Researcher: The target is the Tetracyclin repressor-like C-terminal domain-containing protein from Streptomyces tubercidicus: MAVALHRYAEGIITVSRRWPVDLRQVQDEAASGRLRRLIEQLDAFMTRAVREGAVRPGLPDGWARSLLVHLTHIASHEMPELTPAQGADMVAQSLFTGVAPT

The starting binder is a nanobody: QVQLQESGGGLVQAGGSLRLSCAASEHTSSILEVGWFRQAPGKEREFVAAIKWSGGTTYYADSVKGRFTISRDNAKRTQYLQMSSLKPEDTAVYYCAALVRESYSGYYYPYIYWGQGTQVTVSS

Structure prediction before any mutation:
């Protein structure tokens, strides 16, 4: 479970950071398609995780998915010092363990 | 989801003109920028021109500056490329593109939609 999430999050962070802000900067015409597919894979993973009981019951609908989306955004755009792999680690740790000391 | 349809390509003599059009399907996503790329046989696809959807700022590749003019009609969701003083080097398949702010399950991301391409052939 965590390995698949890490792979998809790392891919999203990698592609999102290199995504151009305008058309004249596009060098990888397939990149937006790859980004969409990675997002779809991450969403399908969360759908399975909820169905299979990896997410505790009693959360508002879509809560875990929304956390994952926003954590991935933080790693992609707000923490440039992290490598994509390090960002994916932080996303997975924050989602499954939180930020409190254990 | 946005679908793009090019029209206006064809065969033209050097020094001539063509106008390409690209219409976007009705959609809920925010178009940020529209533009054109081209690909000649044996070459990589290259940027030609773009126009920001809001504000109308334009960009051109150096090879087409002064000869090509891009415009858009936001109400019709259509962009246009007026090509003048055409050269044999302009021969290519021309692709329209739209940079869109998409969303999926609450995640917002930039996405590029591509047309199928229209052939422009400039004879010497």
């Amino acid at each position: 479970m965590a390995v698949a999430l890490h792979r998809y999050a790392e891919g999203i962070i990698t592609v999102s950071r290199r995504w151009p802000v305008d058309l004249r900067q596009v060098q990888d015409e397939a990149a937006s398609g790859r980004l969409r597919r990675l997002i779809e894979q991450l969403d399908a993973f969360m759908t399975r995780a909820v169905r299979e009981g990896a997410v505790r019951p009693g959360l508002p609908d879509g809560w875990a998915r929304s956390l994952l989306v926003h954590l991935t955004h933080i790693a992609s755009h707000e923490m440039p010092e992290l490598t994509p792999a390090q960002g994916a680690d932080m996303v997975a740790q924050s989602l499954f363990t939180g930020v409190a000391p254990t | 989801q946005v679908q793009l349809q090019e029209s206006g390509g064809g065969l033209v003599q050097a020094g001539g003109s063509l106008r390409l059009s690209c219409a976007a399907s009705e959609h809920t996503s925010s178009i940020l920028e529209v533009g054109w790329f081209r690909q000649a046989p044996g070459k990589e696809r290259e940027f030609v021109a773009a126009i920001k959807w809001s504000g109308g700022t334009t960009y051109y590749a150096d090879s087409v500056k002064g000869r090509f003019t891009i415009s858009r009609d936001n109400a019709k969701r259509t962009q246009y490329l007026q090509m003048s003083s055409l050269k044999p080097e302009d021969t290519a398949v021309y692709y329209c593109a739209a940079l869109v702010r998409e969303s999926y399950s609450g995640y917002y991301y930039p996405y590029i939609y591509w047309g199928q391409g229209t052939q422009v052939t400039v004879s010497s």

Where does it sit?

Modeller: Its CDR3 lies along the target helix spanning S32 to D43, while framework and CDR residues surround target L23. Numbering is sequential along each chain. Every structure and binding verdict here is a prediction from a modelled interface, not a measurement.

Researcher: The first round makes A97G and P110V in the binder, where A97 touches target L23 and P110 touches target W19. Does the pair improve binding, or is it a liability?

Modeller: It's a predicted liability, so the starting design remains the parent. G97 nearly loses L23, though V110 keeps W19 and adds a backbone hydrogen bond. Both mutations may loosen the loop.

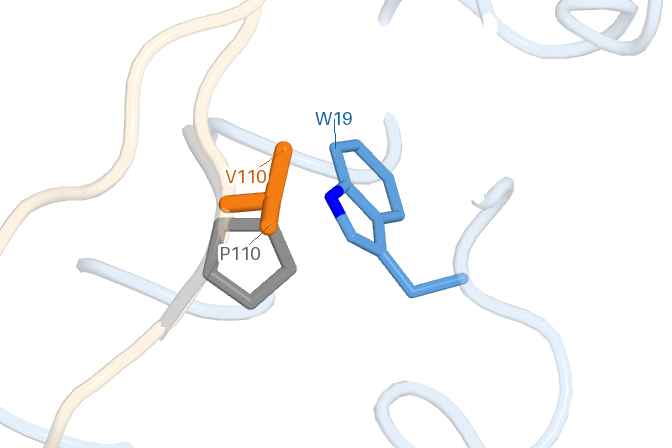
P110V beside target W19, with the old side chain gray, the new one orange and target residues blue. Dashes in these pictures mark polar contacts in a single prediction; only those that persist from model to model count as bonds in the text.

Researcher: Binder E33 contacts target D22 and L23, and Y109 lies against target L35, R36 and I39. What's the binding outcome of E33R with Y109T?

Modeller: A large predicted reduction, with no reliable pose. Either the charge reversal or the lost ring could be responsible.

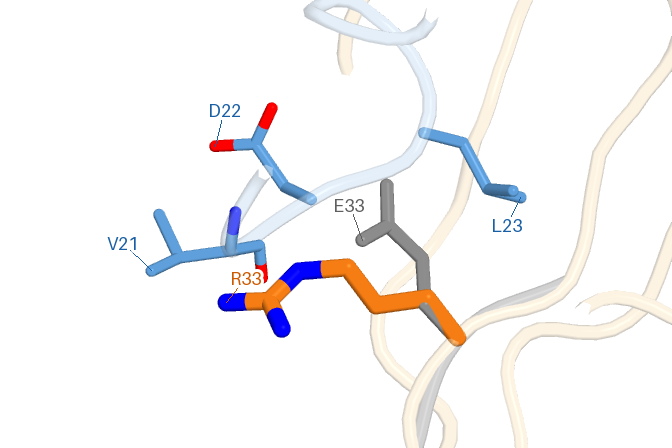
E33R overlaid on the parent's pose, near target V21, D22 and L23.

Researcher: Binder Y111 touches target S32, G33 and R36, while I112 meets target W19, L23, V26 and S32. Do Y111P and I112L do anything to binding at all?

Modeller: Yes, they greatly weaken predicted binding, leaving the placement uncertain. Proline may distort the loop, but leucine's effect can't be separated.

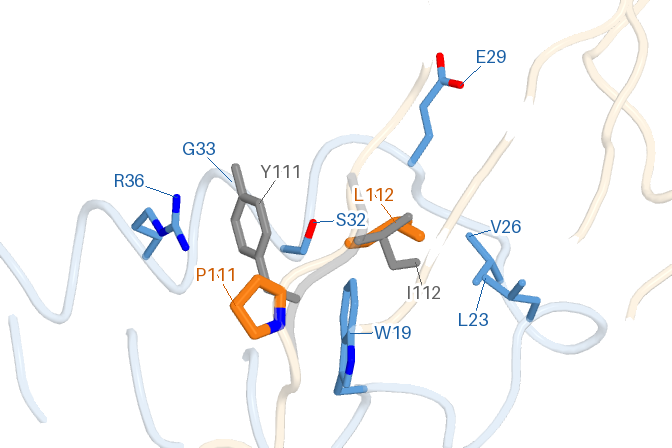
Y111P and I112L overlaid on the parent's pose, near target W19, V26, S32 and R36.

Researcher: Is V34L with Y111W neutral as far as binding goes? Binder V34 only grazes target L23, and Y111 rests on the helix at target S32 and R36.

Modeller: No, it's predicted to be beneficial, and becomes the parent. L34 stays peripheral, while W111 covers target S32, L35, R36 and I39. The larger ring plausibly buries more hydrophobic surface, though neither mutation is tested alone.

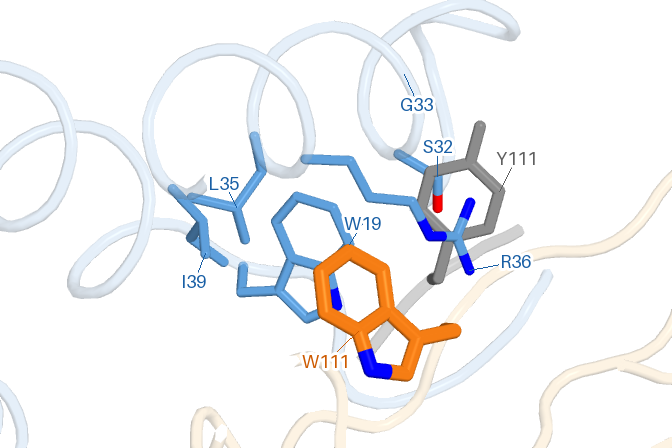
Y111W among target S32, L35, R36 and I39.

Researcher: Does W111H, replacing the ring that covers target L35 and I39, make this binder stickier?

Modeller: No, less sticky in the prediction. The binder sits differently, and H111 finds no stable contact. Histidine is probably too small and polar for that patch.

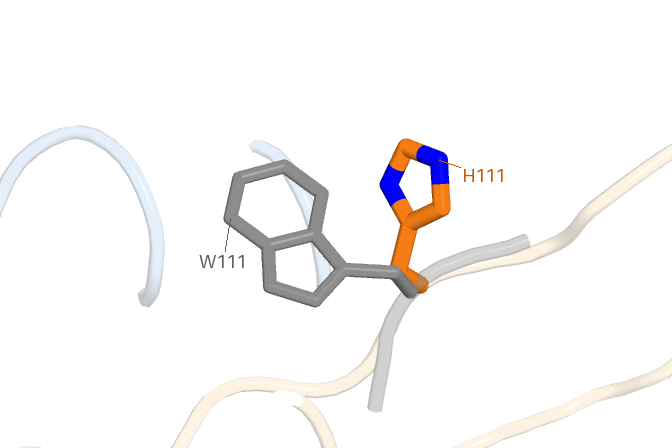
W111H, with the parent overlaid on the variant's pose.

Researcher: Binder S105 hydrogen-bonds to target D43 and R65, and I112 contacts target V26 and S32. Does S105K with I112V improve binding, or is it a liability?

Modeller: It's a computed liability. K105 forms a salt bridge with target D43 but approaches positive R65. V112 touches target L23 and V26, without the backbone bond to S32. Either repulsion or that missing bond might outweigh the bridge.

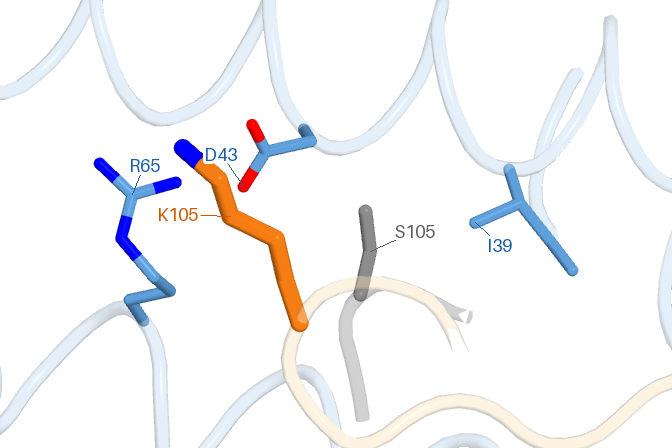
S105K with target I39, D43 and R65.

Researcher: What's the binding outcome of G106D? This binder glycine just brushes target V69.

Modeller: A steep predicted reduction, without a dependable pose. Aspartate may put charge against a hydrophobic surface, or disrupt a turn that needs glycine.

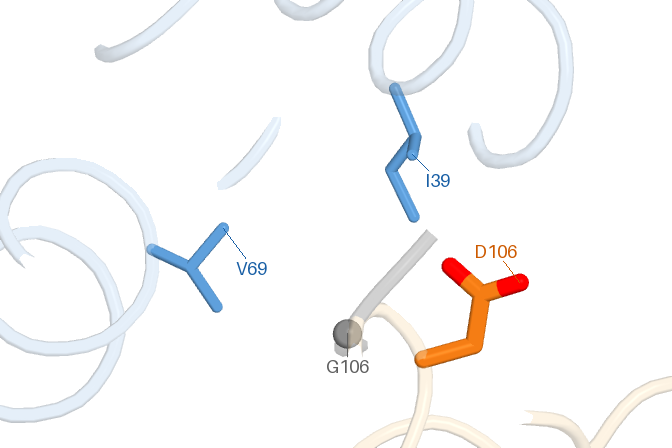
G106D near target I39 and V69.

Researcher: Binder Y107 nestles against target I39, V69 and T72. Does Y107R do anything to binding?

Modeller: Yes, it sharply weakens modelled binding, and no convincing pose emerges. This largely nonpolar pocket probably accommodates charge poorly.

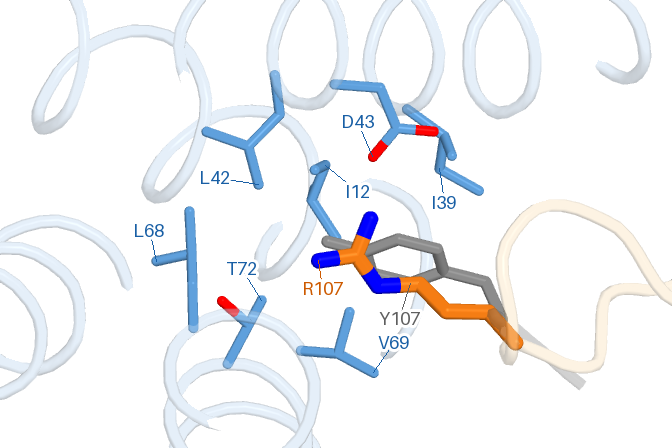
Y107R among target I39, L42, V69 and T72.

Researcher: Is W111D a neutral change, given the tryptophan's contacts with target S32, L35, R36 and I39?

Modeller: No, it's predicted to be detrimental. The binder adopts another pose, where D111 merely grazes target V15. Any attraction to target R36 apparently can't replace the ring's packing.

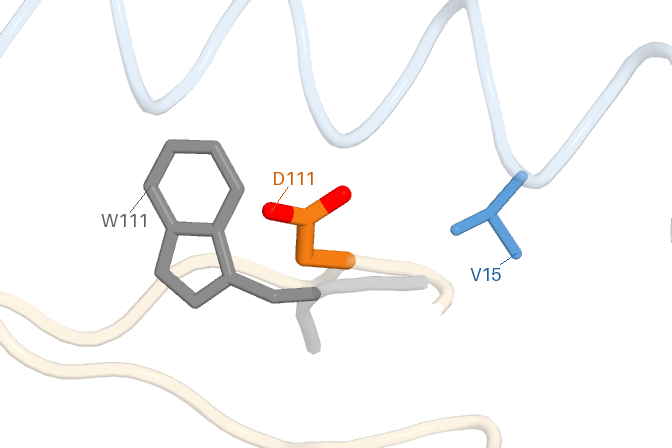
W111D near target V15, with the parent overlaid on the variant's pose.

Researcher: Binder Y59 leans on target R24, and W111 on that same helix. Do Y59W and W111I make the binder stickier?

Modeller: No, far less sticky by prediction. The pose shifts, with W59 still on R24 and I111 scarcely reaching target S32. Hydrophobicity alone may be insufficient at 111, although W59 could share the blame.

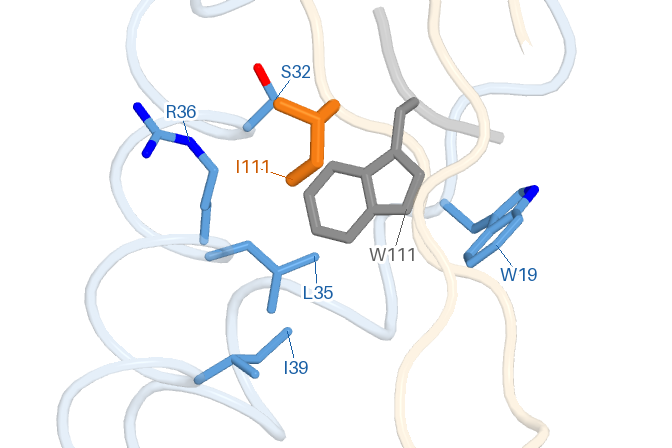
W111I with target S32, L35, R36 and I39.

Researcher: W111H with I112V alters both the helix contact and the residue touching target V26 and S32. Does it improve binding, or is it a liability?

Modeller: It's a liability in the model. In a shifted pose, H111 hydrogen-bonds to target S32 and V112 touches target L23. That polar contact seems a poor substitute for broad packing.

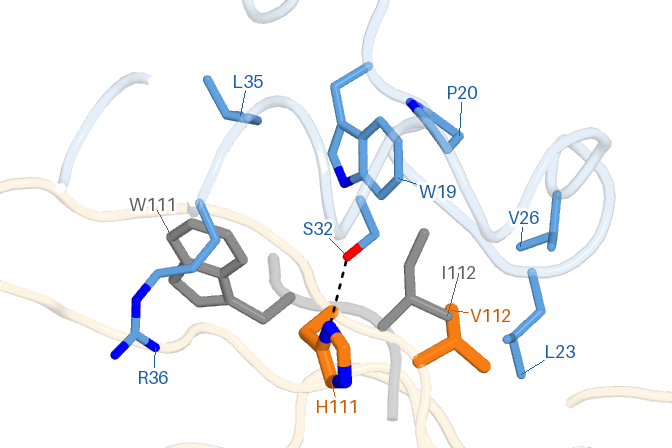
W111H and I112V near target L23, V26, S32 and L35.

Researcher: What's the binding outcome of Y59A with L99R? Binder Y59 touches target R24, and L99 touches target D22 and L23.

Modeller: A predicted improvement, and both mutations join the parent. A59 largely releases R24. R99 keeps leucine's contacts and hydrogen-bonds to the backbone of target V21. Arginine's reach and charge may suit this loop beside acidic D22, but the round doesn't isolate it.

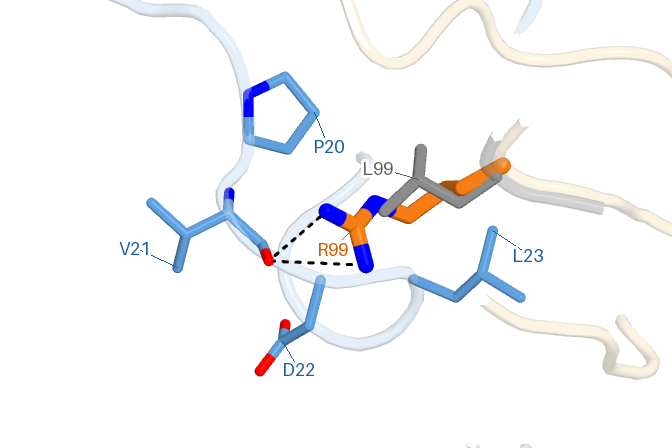
L99R beside target P20, V21, D22 and L23.

Researcher: Binder L34 hardly reaches target L23, while Y107 contacts target I39, V69 and T72. Do L34V and Y107K affect binding at all?

Modeller: Yes, they severely weaken predicted binding, leaving no trustworthy pose. As with arginine, charge in the pocket is the likely problem, though the reversion may contribute.

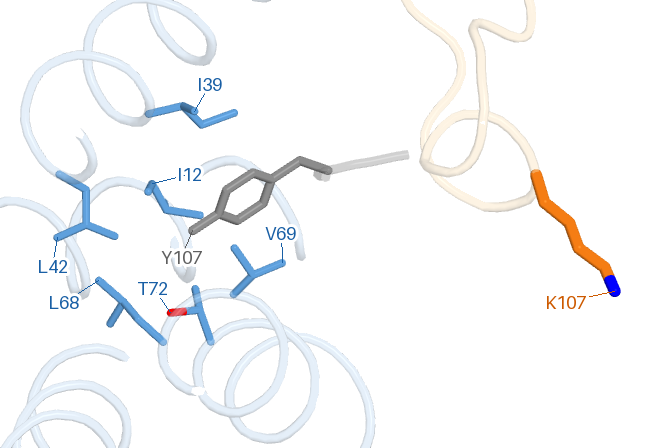
Y107K overlaid on the parent's pose, near target I39, V69 and T72.

Researcher: Is R99V with Y107F neutral? Binder R99 holds target V21, D22 and L23, and Y107 occupies that pocket.

Modeller: No, it's predicted to be highly detrimental. F107 adds target I12 and L42 to its contacts, but V99 retains only L23, and binder I112 loses target W19, P20 and V26. A looser hold on that loop may explain it, though tyrosine's hydroxyl could also matter.

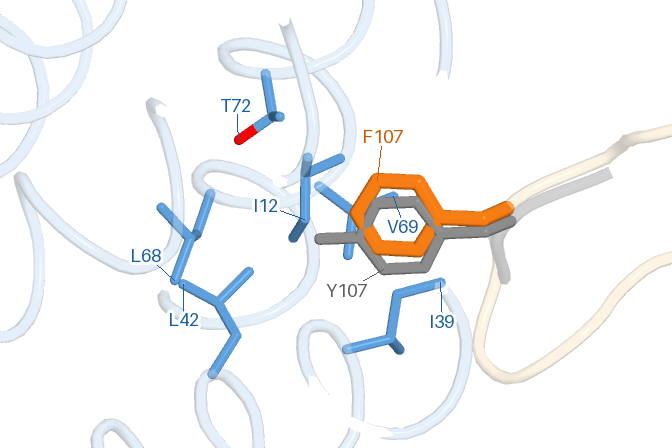
Y107F among target I12, I39, L42, V69 and T72.

Researcher: Does I112V alone make the binder stickier? Binder I112 now touches target W19, P20 and V26, and its backbone bonds to S32.

Modeller: No, it's expected to be much less sticky, and can't be placed reliably. Valine is just one carbon smaller, which suggests a demanding fit.

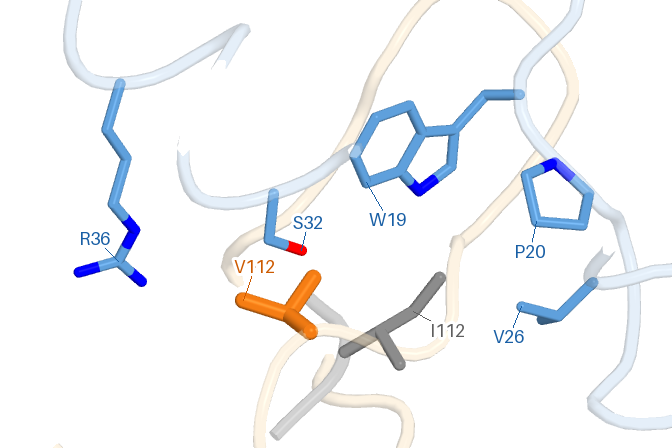
I112V overlaid on the parent's pose, near target W19, P20, V26 and S32.

Researcher: Binder S105 still hydrogen-bonds to target D43 and R65. Does S105K alone improve binding, or is it a liability?

Modeller: It improves predicted binding and is kept. K105 lies along target I39 and E40, forms a salt bridge with D43 and preserves the backbone bond to R65. Lysine probably complements this acidic patch. That points to I112V in the earlier pairing, although the parent differs.

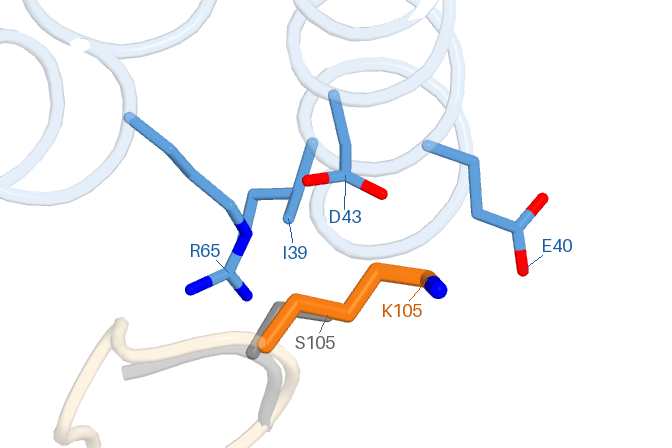
S105K with target I39, E40, D43 and R65.

Researcher: Which design comes out best overall?

Modeller: The one carrying V34L, Y59A, L99R, S105K and Y111W, predicted to bind far better than the start, with a confidently modelled interface: QVQLQESGGGLVQAGGSLRLSCAASEHTSSILELGWFRQAPGKEREFVAAIKWSGGTTAYADSVKGRFTISRDNAKRTQYLQMSSLKPEDTAVYYCAARVRESYKGYYYPWIYWGQGTQVTVSS

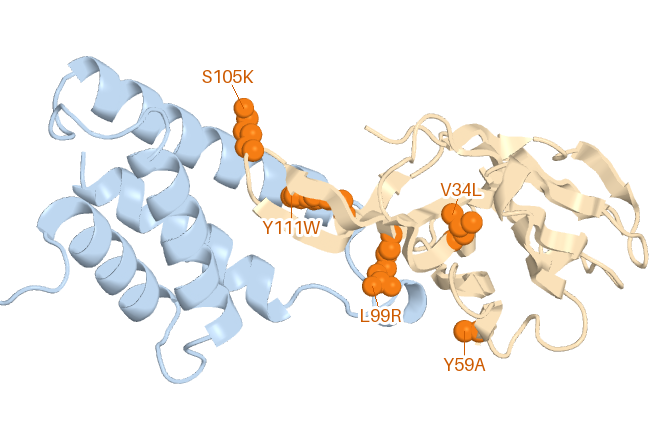
The final complex, with the target pale blue, the binder pale orange and side chains that differ from the start as orange spheres.

Researcher: What does this target want from a binder?

Modeller: The predictions favor a large aromatic at binder position 111, preferably tryptophan, over target L35 and I39. They favor tyrosine at 107 against target I39, V69 and T72, and isoleucine at 112 against target W19, P20 and V26.

Around that core, they favor long, positive side chains near acidic spots: lysine at 105 for target D43 and, less certainly, arginine at 99 by target V21 and D22. Binder E33, F37, F47 and A97 enclose target L23, while binder E102 and Y113 engage target R36.

They disfavor aspartate at binder 106, positive charge at 107, and smaller side chains at 111 or 112.